# Nanobody mutations against a DUF2007 domain-containing protein

The target, a DUF2007 domain-containing protein from a Rikenellaceae bacterium: MKDTKMDSTSLIALARFDRAEQLAVARSILDNANIDSVVRNEYTATILPLGDNFAAELMVREEDAARASRLLRDFIKGI

The starting nanobody, numbered sequentially: EVQLVESGGGLVQPGGSLRLSCVGSGRTSSITSMGWYRQAPGQEPEFLARIYRAGIAVYADSVKGRFTISRDLAKSTVYLQMDYLKPEDTAVYYCNALDVNYDEEAWGQGTQVTVSS

Here is the predicted structure of the unmutated complex.
């Protein structure tokens, strides 16, 4: 498994996920295609765990954004 | 380049099943995912299912529970098993392959599926 390291490269948000397992699958799809990604968690108010408080953005290098979007197009539509 | 050939279409009664096949040839080793779409006359193409290299499968809500996408790991072949077919499933079914690293998208010629008594 390749370690992903994002330095001074410009990052673009591809998509927002409100379920951690779906984010993990999306990252696995990108990794299998050799597209580095990082997760940017949004700050949310703490609530008792009755609902889904997970909110995260999947970020990629600007140069990979078109490829990543195309790769995930149908995945995002199906979730 | 990649070439795709669909097969397995035909006439089936409501409630019946069909299995579509799509065989890829050419530069298939860099394909990142393969999927199925359909188009009925006068309609926009509709996404049905996609399977990624890691084996992950994604489905449109309209076909979840009735259609299953799968692949043959020894070949660049993808299948669509279609169960509990309805007249509304009548369309031309197209196979699609995506190679994001070469910025290529390939489509098959389509295979007709007709669900009628």
């Amino acid at each position: 498994m390749k370690d992903t390291k994002m330095d001074s490269t410009s990052l673009i948000a591809l998509a927002r996920f409100d379920r951690a397992e779906q984010l993990a699958v999306a990252r696995s799809i990108l990794d299998n295609a050799n597209i580095d990604s990082v997760v940017r968690n949004e700050y949310t108010a703490t609530i008792l765990p009755l609902g889904d408080n997970f909110a995260a953005e999947l970020m990629v290098r600007e140069e990979d954004a078109a490829r990543a979007s195309r790769l995930l197009r149908d995945f995002i539509k199906g979730i | 380049e990649v070439q795709l050939v669909e097969s397995g279409g035909g006439l089936v009664q409501p409630g019946g099943s069909l299995r579509l096949s799509c065989v890829g040839s050419g530069r298939t080793s860099s394909i990142t995912s393969m999927g199925w779409y359909r188009q009925a006359p006068g309609q926009e193409p509709e996404f049905l299912a996609r399977i990624y290299r890691a084996g992950i499968a994604v489905y449109a809500d309209s076909v979840k529970g009735r259609f299953t996408i799968s692949r043959d790991l020894a070949k660049s072949t993808v299948y669509l098993q279609m169960d509990y077919l309805k007249p509304e499933d009548t369309a031309v079914y197209y196979c699609n392959a995506l190679d994001v690293n070469y910025d290529e998208e390939a489509w098959g010629q389509g295979t007709q599926v007709t669900v009628s008594s």

Every structure and binding outcome here comes from prediction, not measurement.

## Step 1: R50A and D103S

Problem: With R50A and D103S, would the binder be predicted to hold the target more firmly?

Solution: No, less firmly. In the starting design, Arg50 in the binding loop CDR2 forms a salt bridge with target Asp74, and Asp103 in CDR3 forms one with target Arg70. The variant has no reliable pose. Losing these charge pairs probably outweighs any relief from removing Arg50's positive charge near target Arg73.

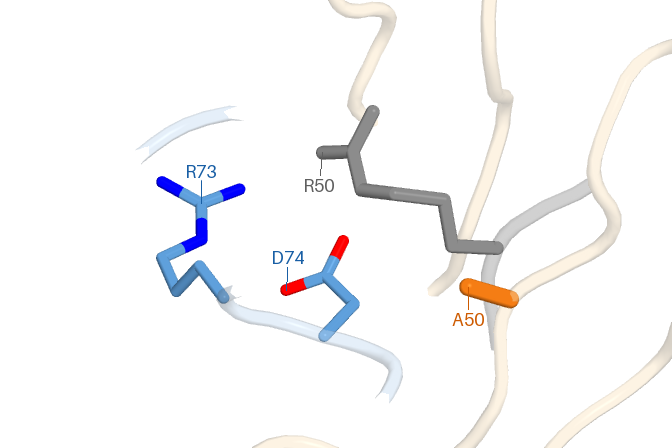
R50A near target Arg73 and Asp74, with the old side chain gray, the new one orange and target residues blue. Only one of the repeated predictions is pictured each time, with dashes for its possible hydrogen bonds; a bond that most other predictions lack is treated as absent in the text.

## Step 2: Y52L and V58I

Problem: Which way does the predicted affinity move with Y52L and V58I?

Solution: Sharply downward. In CDR2, Tyr52 rests against target Ile29, Leu71 and Phe75 and hydrogen-bonds to the backbone of the last two, while Val58 touches target Phe75 and Gly78. Both replacements are hydrophobic, yet no convincing complex emerges, suggesting that shape matters here.

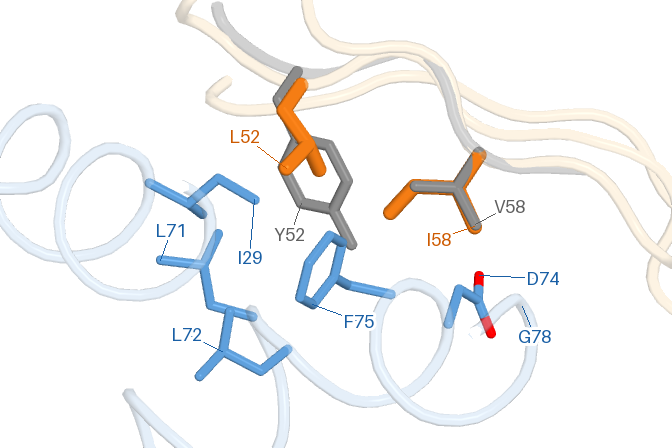
Y52L and V58I laid onto the earlier pose, near target Ile29, Leu71, Phe75 and Gly78.

## Step 3: R53M and A54N

Problem: Is the target predicted to be bound less tightly after R53M and A54N?

Solution: No, more tightly. Both original CDR2 residues only graze target Asn32, as does Met53. Asn54, however, packs against it and hydrogen-bonds to target Ser28. An amide suits these polar neighbors and may explain the gain, though it is not tested alone. Both mutations carry forward.

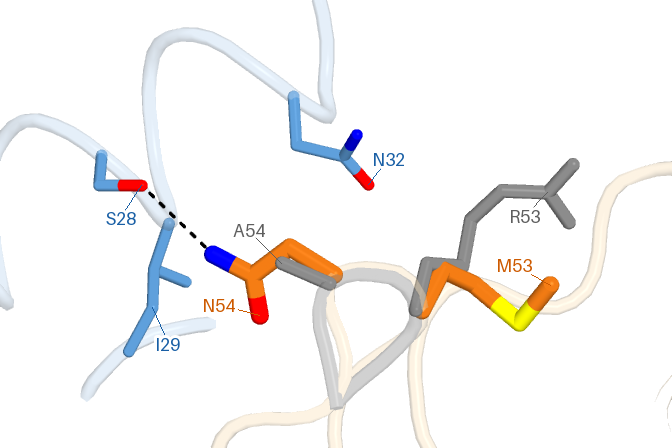
R53M and A54N beside target Ser28, Ile29 and Asn32.

## Step 4: Y52F and N54K

Problem: What would you expect Y52F and N54K to do to binding strength, if anything?

Solution: Probably weaken it greatly, compared with the best design so far. Phenylalanine lacks the hydroxyl for Tyr52's bonds to the target backbone, and a long, charged lysine replaces the amide that meets target Ser28. No dependable pose results, and this step cannot separate the two effects.

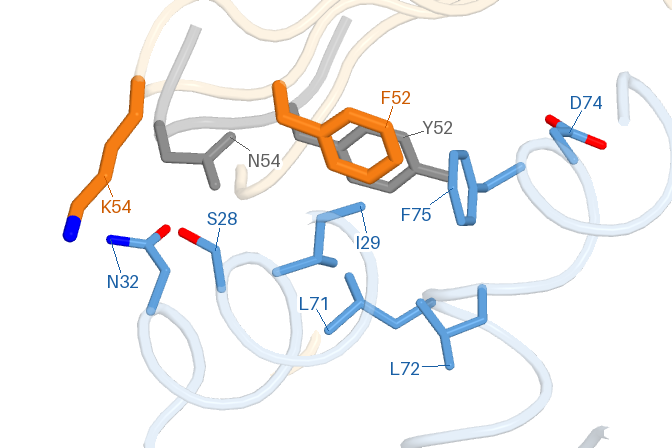
Y52F and N54K with target Ser28, Asn32, Leu71 and Phe75.

## Step 5: Y52W

Problem: Would Y52W give the binder a firmer predicted hold?

Solution: No, a looser one. Trp52 still touches target Ile29 and Phe75 and adds Asp74, but loses Leu71 and the backbone hydrogen bonds. The binder's Val100 also trades target Arg67, Arg70 and Leu71 for Ala33. The larger ring seems to unsettle the fit.

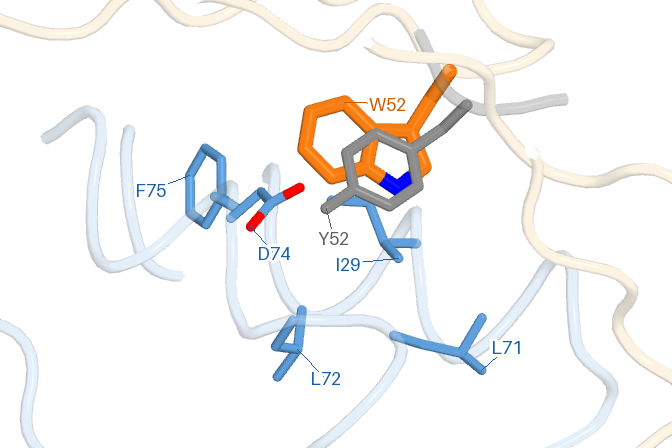
Y52W among target Ile29, Leu71, Asp74 and Phe75.

## Step 6: Y52V

Problem: In which direction does Y52V move the computed affinity?

Solution: Far downward. The binder can no longer be placed with confidence. Valine is hydrophobic, but probably too short to span target Ile29, Leu71 and Phe75 as the tyrosine ring does.

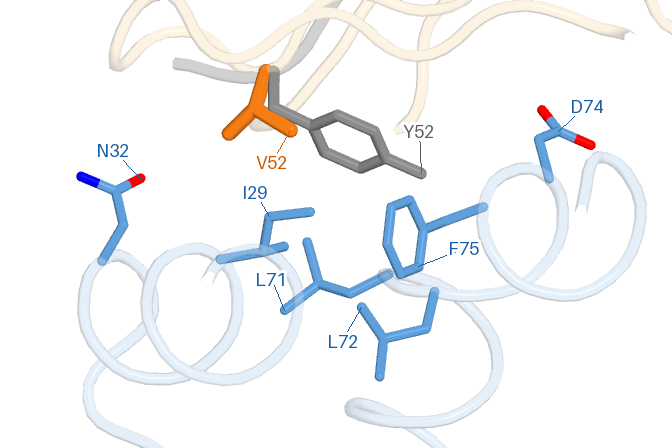
Y52V with target Ile29, Leu71 and Phe75.

## Step 7: Y59L

Problem: Is modelled binding less tight after Y59L?

Solution: No, about equally tight. Tyrosine and leucine at this CDR2 position both just brush target Gly78, so there seems little to gain or lose. The best design so far keeps Tyr59.

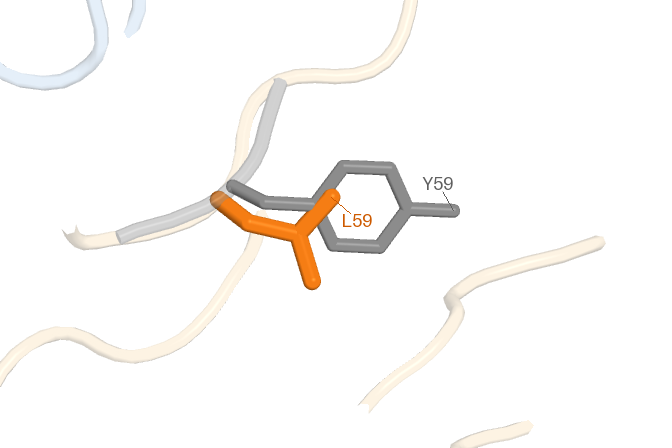
Y59L, with no target residue close enough to be drawn.

## Step 8: Y52S and I56V

Problem: Kindly say what you would expect of binding strength with Y52S and I56V.

Solution: It probably falls a long way. Serine keeps a hydroxyl but lacks Tyr52's ring and reach, while valine shortens Ile56, the CDR2 residue lying against target Val25. No trustworthy pose is found, plausibly because too little side chain remains to cover the hydrophobic surface.

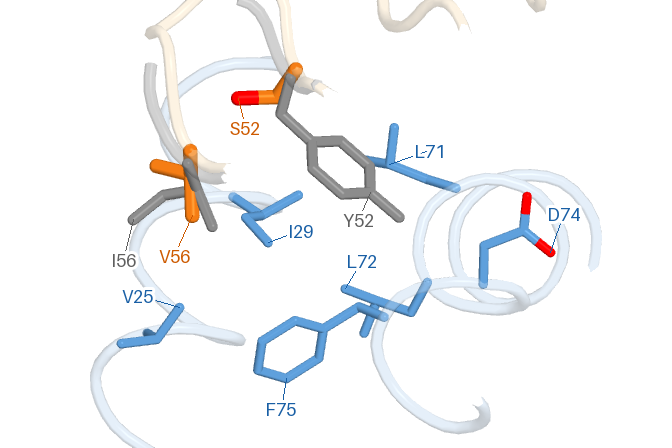
Y52S and I56V laid onto the earlier pose, near target Val25, Ile29, Leu71 and Phe75.

## Step 9: T32W and N101E

Problem: With T32W and N101E, would the modelled binder hold on more firmly?

Solution: No, less firmly. In CDR1, Trp32 packs against target Ala33 and Leu71, which threonine hardly reaches. But in CDR3, Asn101's hydrogen bond to target Arg67 goes, and Glu101 finds no steady partner despite its complementary charge. Binder Val100 also loses target Arg70. Either mutation could be responsible.

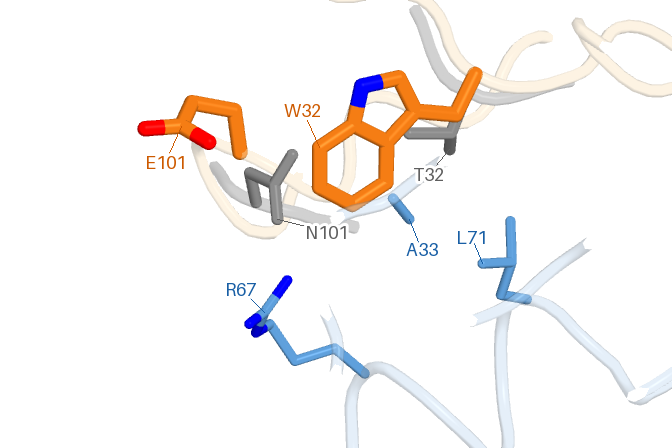
T32W and N101E near target Ala33, Arg67 and Leu71.

## Step 10: T32N and M53R

Problem: Where does the predicted affinity go with T32N and M53R?

Solution: Upward. The binder's new Asn32 packs against target Leu71, and the restored Arg53 against the target's own Asn32, where both predecessors make only glancing contact. Binder Val100 loses target Arg70 here too, so that contact appears dispensable. Closer packing may explain the gain, and both mutations are kept.

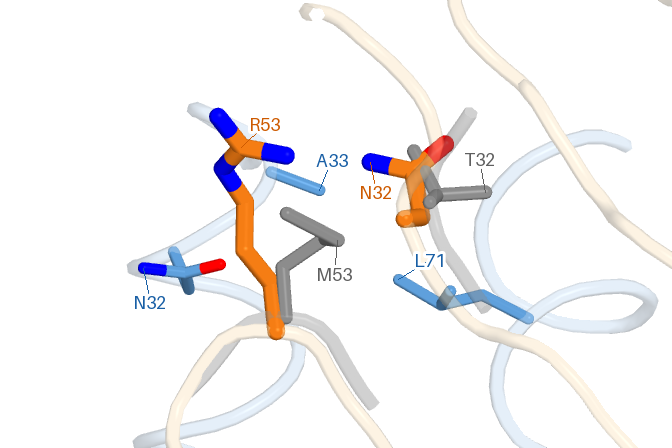
T32N and M53R beside target Asn32, Ala33 and Leu71.

## Step 11: N101D

Problem: Will the target be bound less tightly in the prediction after N101D?

Solution: No, about as tightly. The hydrogen bond from Asn101 to target Arg67 becomes a salt bridge. The cost of stripping water from the charges may cancel their attraction. Asn101 stays.

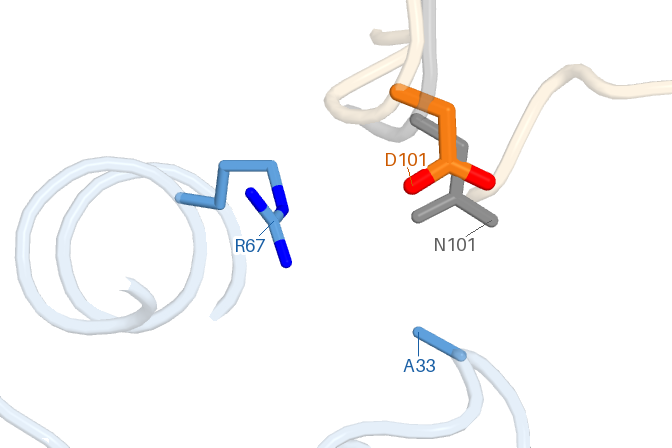
N101D near target Ala33 and Arg67.

## Step 12: Y52I and Y59N

Problem: What effect on binding would you expect from Y52I and Y59N?

Solution: Probably a large weakening. The complex has no well-defined pose. Position 59 hardly meets the target and tolerates leucine, so suspicion falls on replacing the flat ring that lies against target Ile29, Leu71 and Phe75 with branched Ile52.

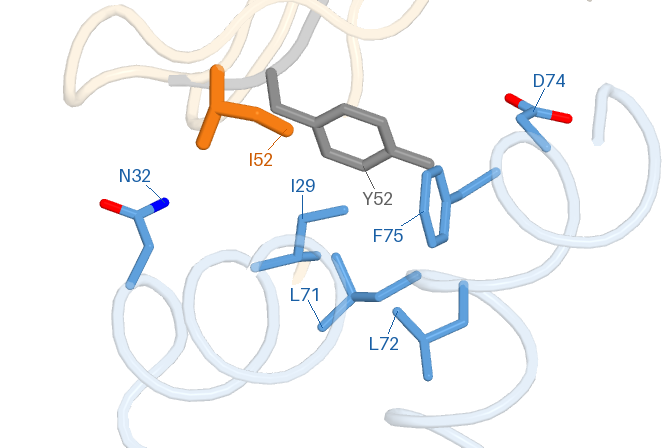
Y52I with target Ile29, Leu71 and Phe75.

## Step 13: L98Y

Problem: Would L98Y make the predicted grip firmer?

Solution: Yes, firmer. In CDR3, Tyr98 keeps leucine's packing against target Arg70 and Leu71 and adds a hydrogen bond to the Arg67 backbone. Binder framework residues Tyr37 and Phe47 gain packing against target Asp74 and Lys77 respectively, while binder Val100 shifts from target Leu71 to Ala33. The longer, hydroxyl-tipped side chain seems to seat the binder better, and L98Y joins the best design so far.

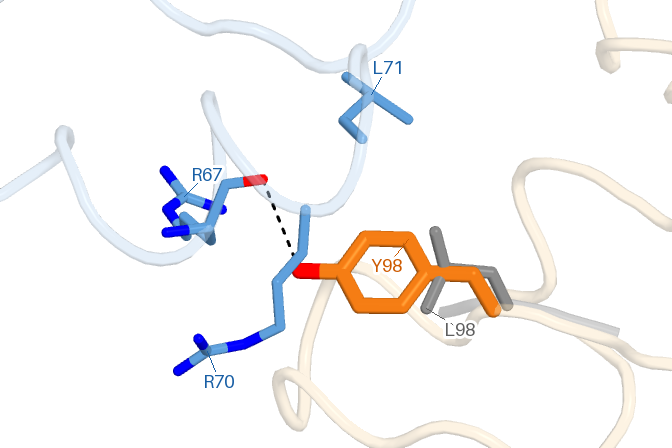
L98Y against target Arg67, Arg70 and Leu71.

## Step 14: Y52F

Problem: Which way does the modelled affinity move with Y52F alone?

Solution: Nowhere much; it stays about level. Phe52 keeps the packing against target Ile29, Leu71 and Phe75, although the backbone hydrogen bonds disappear and binder Asn32 loses target Leu71. The ring therefore seems to matter more than its hydroxyl. This points to N54K as the trouble in step 4, though the surrounding design has since changed. Tyr52 is retained.

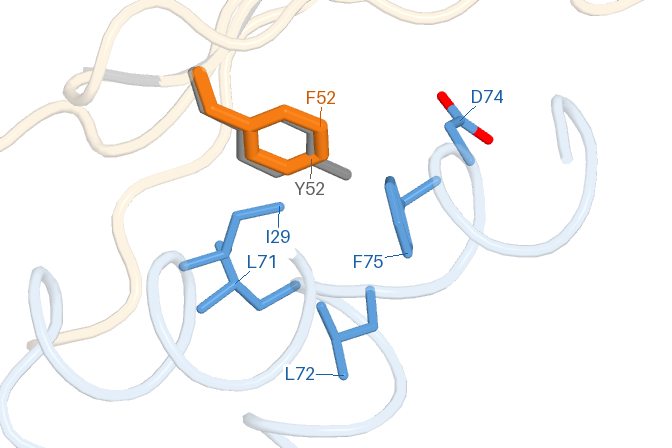
Y52F among target Ile29, Leu71 and Phe75.

## Step 15: Y98R

Problem: Is the target predicted to be held less tightly after Y98R?

Solution: Yes, less tightly. Tyr98's contacts with target Arg67, Arg70 and Leu71 vanish, and the binder adopts a different pose, with Arg98 forming salt bridges to target Glu42 and Glu57. The two arginines at the original site plausibly repel another positive charge.

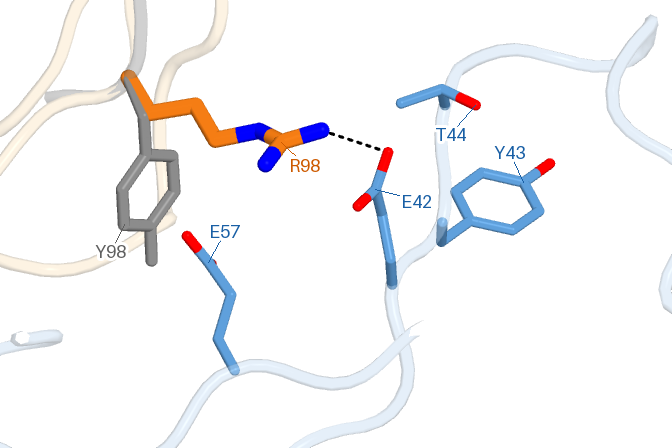
Y98R with the old binder laid onto the new pose, near target Glu42, Tyr43, Thr44 and Glu57.

## Step 16: Y52I

Problem: Kindly predict what Y52I alone does to binding strength.

Solution: It probably weakens it severely. No credible pose remains, so this mutation could account for step 12 without Y59N. Since phenylalanine is tolerated, the patch formed by target Ile29, Leu71 and Phe75 appears to need an aromatic ring as well as hydrophobicity.

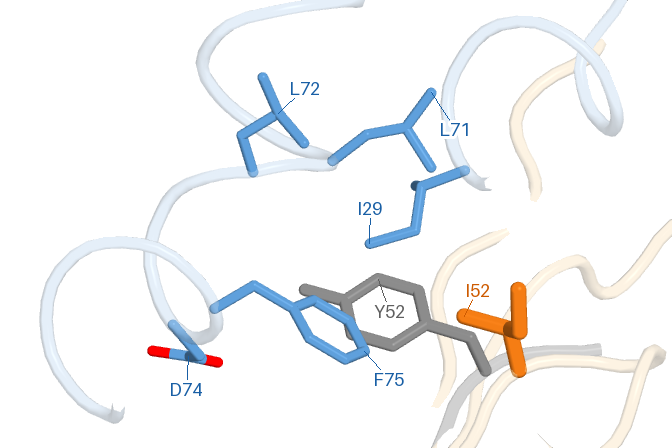
Y52I near target Ile29, Leu71 and Phe75.

## Step 17: R50Y and Y98F

Problem: With R50Y and Y98F, would the computed hold be firmer?

Solution: No, much looser. Tyr50 touches target Asp74 and hydrogen-bonds to Arg70, but cannot replace Arg50's salt bridge. Phe98 packs against target Arg67, Arg70 and Leu71 without the backbone hydrogen bond. Elsewhere, binder Lys64 loses its bond to the target Gly78 backbone, while binder Ile56 gains target Ile29. The added packing apparently cannot repay the lost polar links, though each mutation's share is unknown.

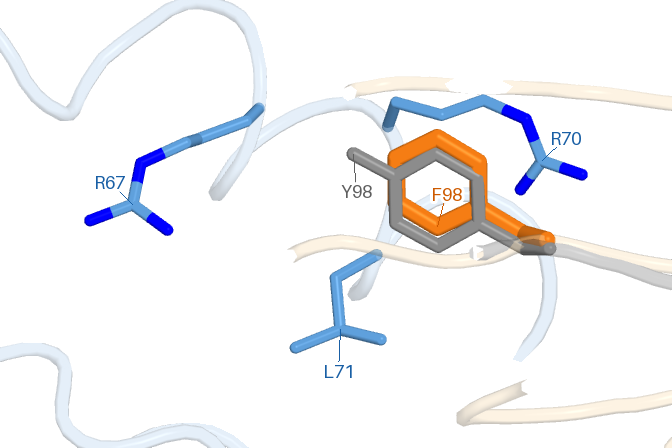
Y98F beside target Arg67, Arg70 and Leu71.

## Step 18: Y52N and Y98H

Problem: In which direction do Y52N and Y98H move the predicted affinity?

Solution: Steeply downward, with no reliable pose. Asparagine removes the ring facing target Ile29, Leu71 and Phe75, and histidine may be too short to repeat Tyr98's bond to the target Arg67 backbone. Earlier results suggest the change at position 52 could suffice.

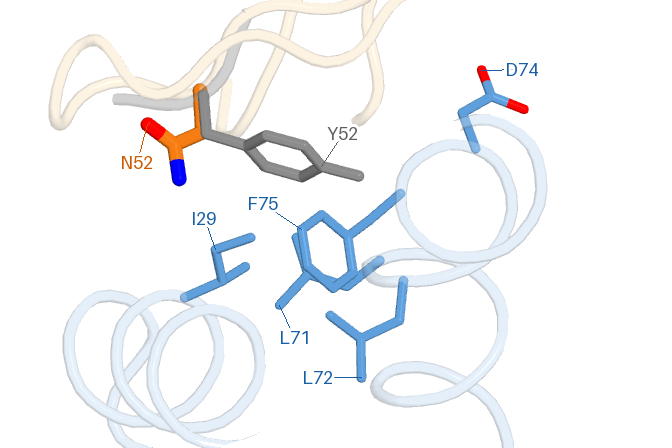
Y52N laid onto the earlier pose, near target Ile29, Leu71 and Phe75.

## The final design and what the target favors

The best design overall comes from step 13 and carries T32N, A54N and L98Y, with position 53 back at arginine. It is predicted to bind far better than the start, through a confidently modelled interface.

Its sequence: EVQLVESGGGLVQPGGSLRLSCVGSGRTSSINSMGWYRQAPGQEPEFLARIYRNGIAVYADSVKGRFTISRDLAKSTVYLQMDYLKPEDTAVYYCNAYDVNYDEEAWGQGTQVTVSS

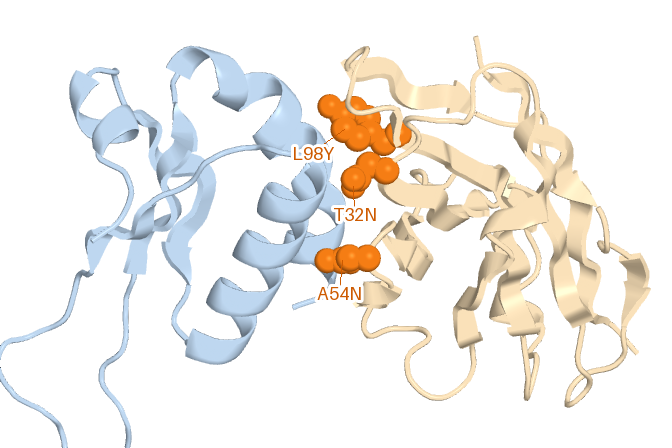
The final complex, with the target pale blue, the binder pale orange and side chains that differ from the start as orange spheres.

The predictions favor tyrosine or phenylalanine at binder position 52, against the helical patch of target Ile29, Leu71 and Phe75, with hydrophobic Ile56 and Val58 covering target Val25 and Phe75 alongside. At position 98 they favor tyrosine, which both packs and reaches the target Arg67 backbone. Asparagine appears suitable at 54, facing target Ser28 and Asn32, and at 32, facing target Leu71, although each arrives with another mutation.

The favored design also pairs binder Arg50 with target Asp74, Asp103 with target Arg70, and Glu105 with target Arg73. From the framework, Tyr37 hydrogen-bonds to target Arg73 and Asp74, Phe47 packs against Asp74 and Lys77, and Lys64 bonds to the Gly78 backbone. Leucine at binder position 59 and aspartate at 101 make little predicted difference.

The predictions argue against non-aromatic residues or bulky tryptophan at 52 and against arginine at 98. Less certainly, because these changes come only in pairs, they disfavor lysine at 54 and giving up the salt bridges at 50 and 103.